The target was a LytR/AlgR family response regulator transcription factor from Chryseobacterium.

Target sequence, possibly a single domain: MNIRTETQEYIVLDTLKFMESQLPESSFARIHKSFIVNLDRIKSIGSRNVTLLSDQEIPVGESYRTGFLQRLK

Starting nanobody, numbered sequentially along the chain: QVQLQESGGGLVQPGGSLRLSCAASGLTFGILASGWFRQAPGKEREFVAMIRSFSGSTDYADSVKGRFTISRDNGKNTVYLQMDSLKPEDTAVYYCAATVLLLDSDGTIERAESWGQGTQVTVSS

All structures and binding outcomes here came from computer predictions, not measurements.

## Mutant 1: F54G, T99A, A112S

Swapping in F54G in CDR2, with T99A and A112S in CDR3, gave a far poorer predicted binder than the starting design, which remained the running best. F54 had rested against target S27, L39 and L72 and made a backbone hydrogen bond with target S26, while the other two positions had no stable contact. The mutant could not be placed reliably on the target. Losing the side chain at 54 was a plausible cause, but no swap was isolated.

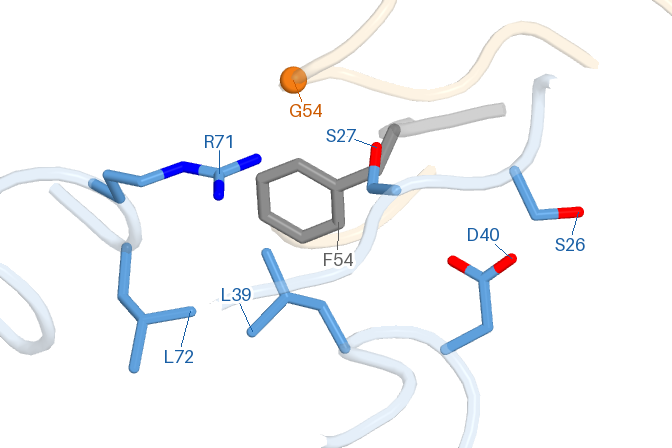
F54G near target S26, S27, L39 and L72, with the old side chain gray, the new one orange and target residues blue. Only one of the repeated predictions is pictured each time, with dashes for its possible hydrogen bonds; the text follows the consensus of the predictions, so the two can differ.

## Mutant 2: A33R

A33R, in CDR1, made a better predicted binder and became the running best. Neither alanine nor arginine touched the target consistently, so the contacts did not explain the gain.

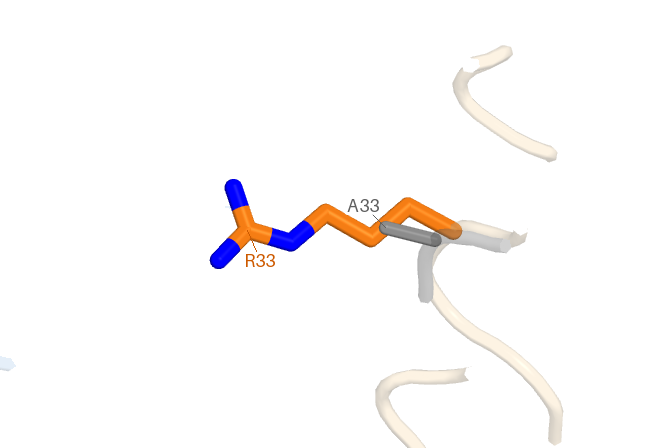
A33R, with no target residue near enough to show.

## Mutant 3: E110R

The CDR3 swap E110R yielded a better predicted binder and was carried forward. Both side chains only grazed target K43 and S44. Elsewhere, binder G30 gained a backbone hydrogen bond with target L72, and binder F29 left target L69. Reversing the charge beside a target lysine would not obviously help, so the gain may have been indirect.

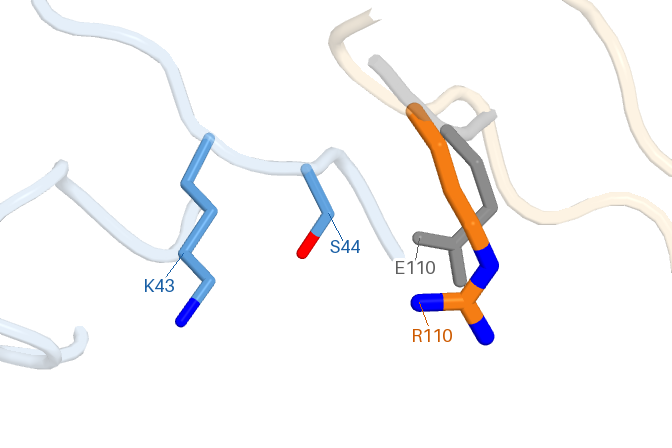
E110R beside target K43 and S44.

## Mutant 4: R52Y

With R52Y in CDR2, predicted binding was about unchanged, and the running best stood. Tyrosine lay against target D40 as arginine had, although binder F54 lost its hydrogen bond with target S26. A positive charge here seemed dispensable, despite the neighboring acid.

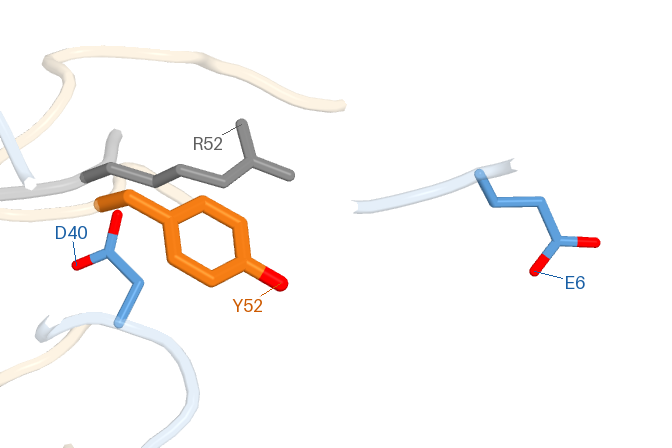
R52Y with target E6 and D40.

## Mutant 5: L32F

The CDR1 mutant L32F was a far poorer predicted binder and was dropped. Leucine had only brushed target L39, D40 and I42. Phenylalanine pressed against target I42 and L72, while binder F54 lost its contact with that leucine. The larger ring may have crowded its neighbors, so added hydrophobic contact need not mean a better fit.

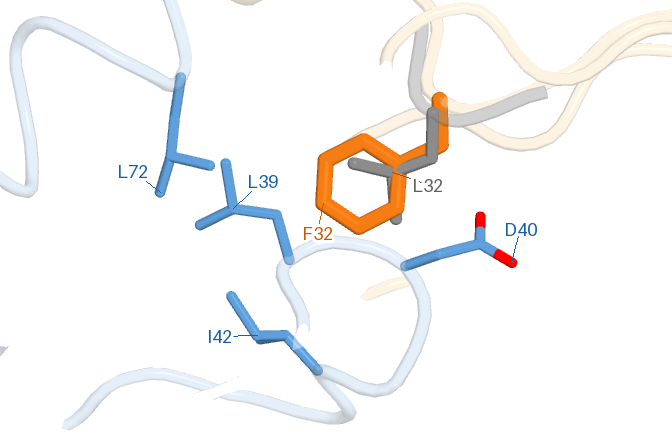
L32F among target L39, D40, I42 and L72.

## Mutant 6: F54L

F54L produced a predicted binder on a par with the running best and was not kept. Leucine held on to target L39 but gave up target S26, S27 and L72. Binder F29 regained target L69, binder R52 traded packing on target D40 for a salt bridge, and binder G30 lost its hydrogen bond. These changes may have offset one another.

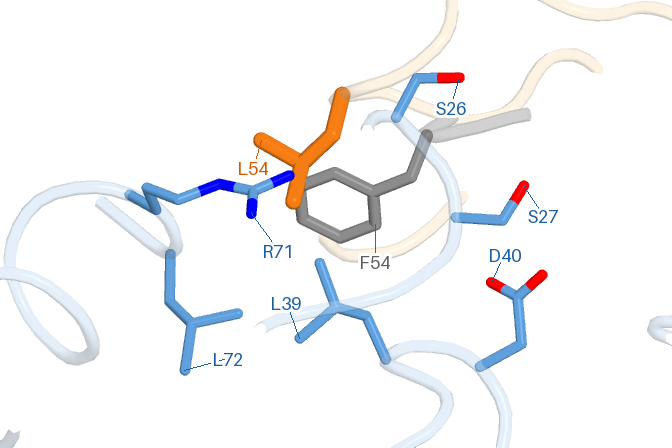
F54L near target S26, S27, L39 and L72.

## Mutant 7: F54K

F54K left predicted binding about level, so the running best stayed. Lysine lay along target S26 and L72 and hydrogen-bonded to the backbone of target R71 and K73, as its long chain and terminal amine allow. Binder F29 again reached target L69, R52 formed the salt bridge and G30 lost its bond. Position 54 apparently accepted quite different chemistries.

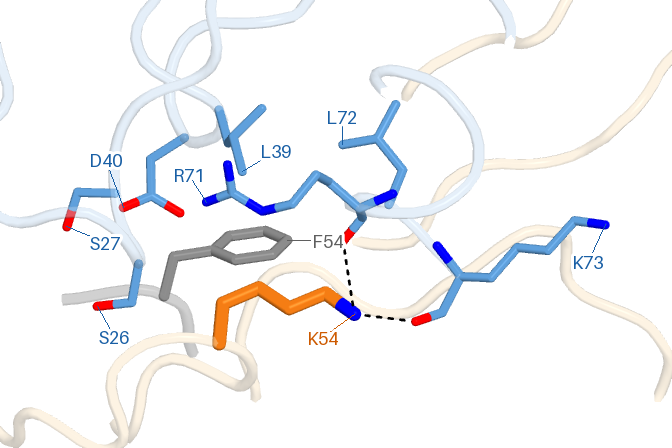
F54K with target S26, R71, L72 and K73.

## Mutant 8: R52Y, F54L, L103R

Combining R52Y and F54L with the CDR3 swap L103R gave a better predicted binder, and all three entered the running best. Y52 only skimmed target D40, L54 rested on target L39, and position 103 had no lasting contact before or after. Binder F29 recovered target L69, while G30 lost its bond to target L72. The first two swaps had each been neutral alone, which pointed to L103R or the combination, but the contacts could not settle it.

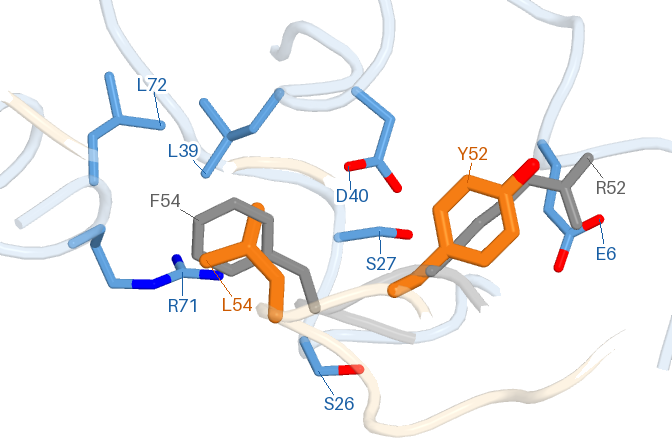
F54L and R52Y near target S26, L39, D40 and L72.

## Mutant 9: T108I

T108I, in CDR3, was neither a better nor a poorer predicted binder and was set aside. Like threonine, isoleucine made only glancing contact with target S44 and I45, so its extra hydrophobicity probably went unused.

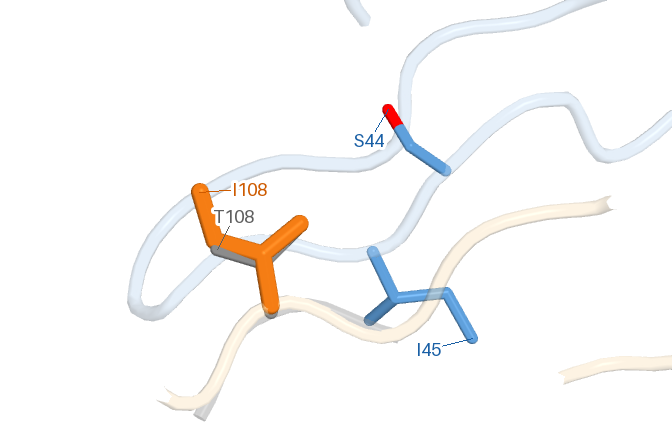
T108I beside target S44 and I45.

## Mutant 10: G30Y, L54F, I109F

A poorer predicted binder resulted from G30Y in CDR1, L54F in CDR2 and I109F in CDR3, and none was retained. Y30 settled against target L72 and K73, where glycine had scarcely reached L72. F54 restored its original contacts, and F109 kept isoleucine's packing and backbone hydrogen bond with target I45. Binder Y52 and L101 gained packing, but binder F29 lost target L69, L72 and K73. Tyrosine may have displaced that neighboring ring, though it was not tested alone.

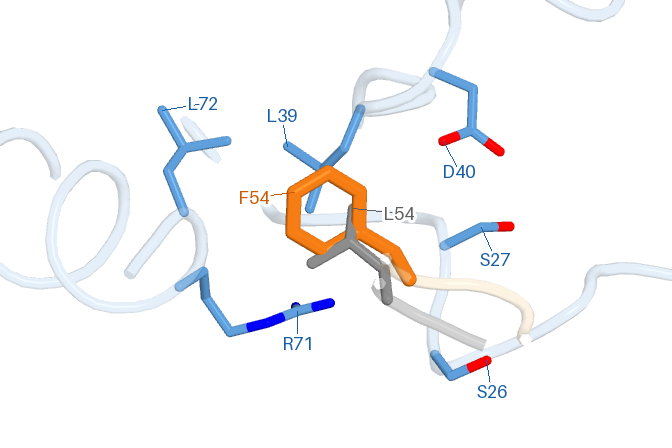
L54F near target S26, S27, L39 and L72.

## Mutant 11: L32M, T108V, R111H

Together, L32M and the CDR3 swaps T108V and R111H made a far poorer predicted binder, leaving the running best in place. R111 had hydrogen-bonded to the backbone of target D40 and I42 and lain against target K43 and L53. The shorter histidine kept only the packing and backbone pairing with K43. M32 leaned on target D40, and V108 remained peripheral. The pose shifted, bringing binder R33 to target D40 and L53 and taking binder F29 off target L69. Losing arginine's reach was a likely contributor, but the swap at 32 could also have mattered.

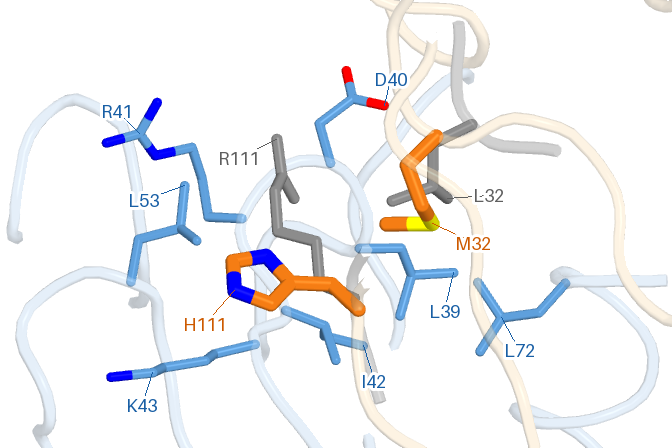
R111H and L32M with target D40, I42, K43 and L53.

## Mutant 12: A112L

Predicted binding hardly moved with A112L, which was not adopted. Neither residue engaged the target steadily, suggesting that this CDR3 position had little part in the interface.

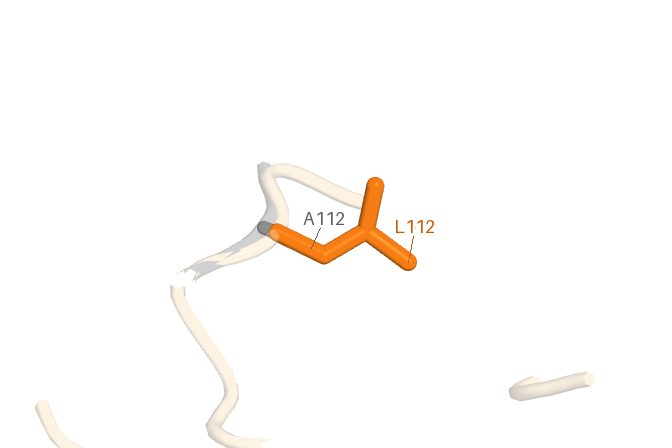
A112L, with no target residue within drawing distance.

## Mutant 13: L101K

L101K, in CDR3, was a far poorer predicted binder and was discarded. Leucine had nestled against target L72, whereas the mutant had no reliable pose. A charged amine was probably ill suited to this hydrophobic spot.

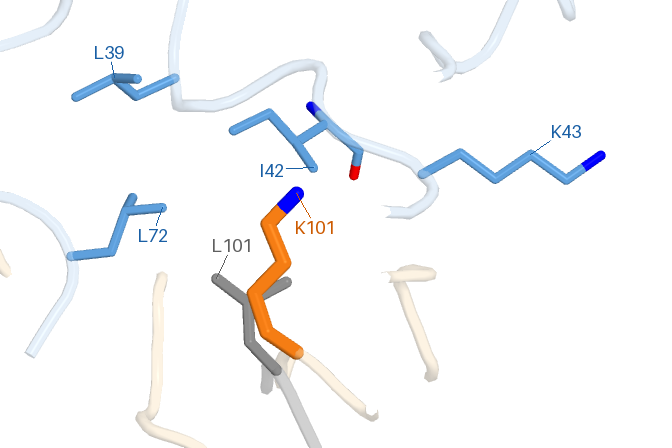
L101K laid onto the running best's pose, near target L39, I42, K43 and L72.

## Mutant 14: R111W

The single swap R111W gave a far poorer predicted binder, and arginine stayed. No dependable pose emerged. Arginine's flexible chain ends in hydrogen-bond donors well suited to the backbone carbonyls of target D40 and I42. Rigid tryptophan, like histidine, presumably could not reproduce that arrangement.

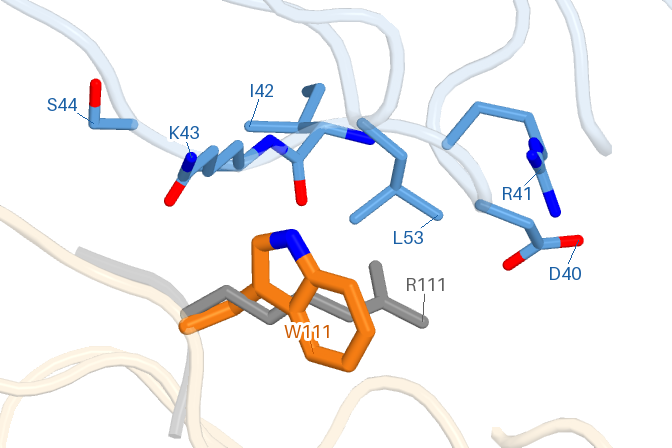
R111W overlaid on the running best's pose, with target D40, I42, K43 and L53.

## Mutant 15: F29Q, L54H, I109M

The mutant carrying F29Q in CDR1, L54H and I109M was a far poorer predicted binder and went no further. Glutamine only grazed target L72 and K73, where phenylalanine had packed on both and on L69. H54 added hydrogen bonds with target S26 and D40, binder S55 also bonded to D40, and M109 reached target L69 while keeping I45. Binder R111, however, lost its bond to target D40. The new polar contacts apparently could not offset the losses, though the swaps' separate effects were unresolved.

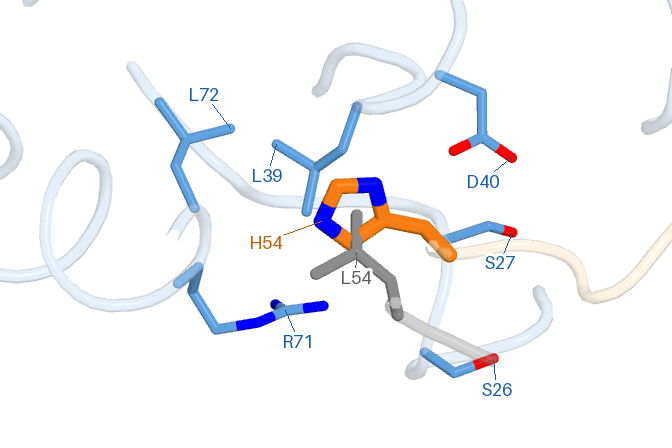
L54H near target S26, S27, L39 and D40.

## Mutant 16: Y52R

Reverting with Y52R gave a comparable predicted binder, so the running best kept tyrosine. Both residues lightly touched target D40, and arginine also brushed target E6. Tyrosine therefore seemed unnecessary for the gain in mutant 8.

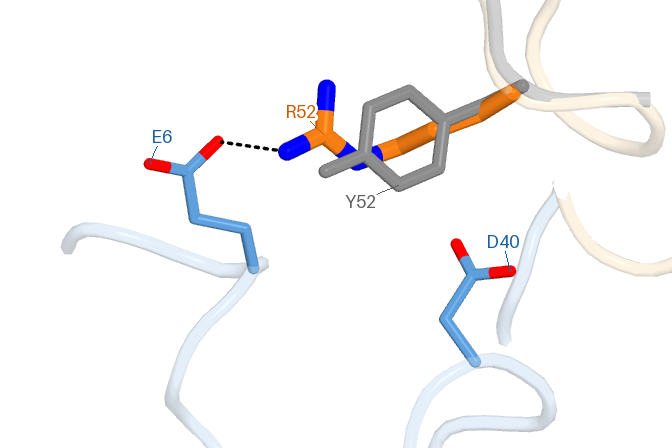
Y52R with target E6 and D40.

## Mutant 17: F29A

F29A alone made a far poorer predicted binder and was not carried forward. Alanine lost target L69 and only skimmed target L72 and K73, while binder Y52 moved against target D40. As with glutamine earlier, the likely cost was losing a broad hydrophobic face against the target's C-terminal helix.

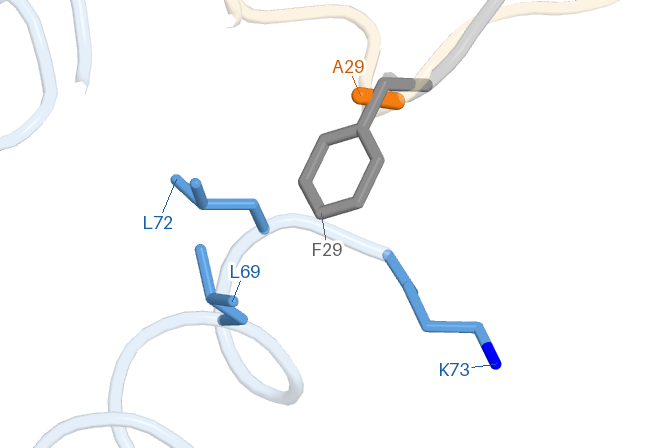
F29A facing target L69, L72 and K73.

## What the predictions favored

The overall best was mutant 8, a far better predicted binder than the start, with a confidently modelled interface. It carried A33R, R52Y, F54L, L103R and E110R.

Final sequence: QVQLQESGGGLVQPGGSLRLSCAASGLTFGILRSGWFRQAPGKEREFVAMIYSLSGSTDYADSVKGRFTISRDNGKNTVYLQMDSLKPEDTAVYYCAATVLLRDSDGTIRRAESWGQGTQVTVSS

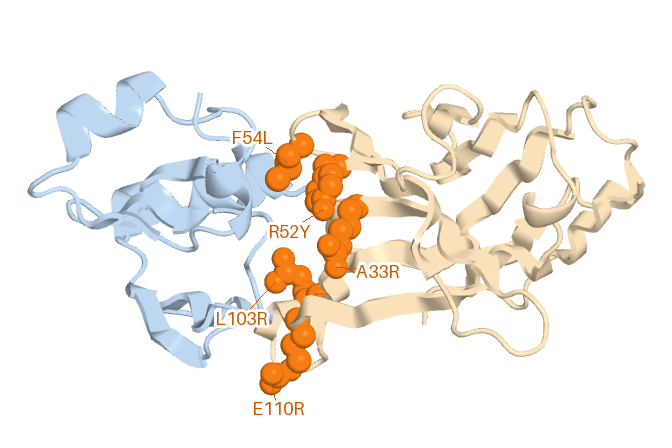
The final complex, with the target pale blue, the binder pale orange and side chains that differ from the start as orange spheres.

The predictions favored hydrophobic side chains against the target's C-terminal helix: phenylalanine at binder 29 on target L69, L72 and K73, and leucine at binder 101 on target L72. Along the target's strand, they favored backbone pairing of binder I109 with target I45 and of binder R111 with target K43, with that arginine also reaching the backbone of target D40 and I42.

Binder 54, beside target L39, accepted phenylalanine, leucine or lysine, and binder 52 accepted arginine or tyrosine. Arginines at binder 33 and 110, and possibly 103, improved predicted binding for reasons the contacts did not reveal. The changes to avoid were shrinking binder F29, placing lysine at 101, replacing R111 with a ring and putting phenylalanine at 32, with bulk at 30 and glycine at 54 also suspect.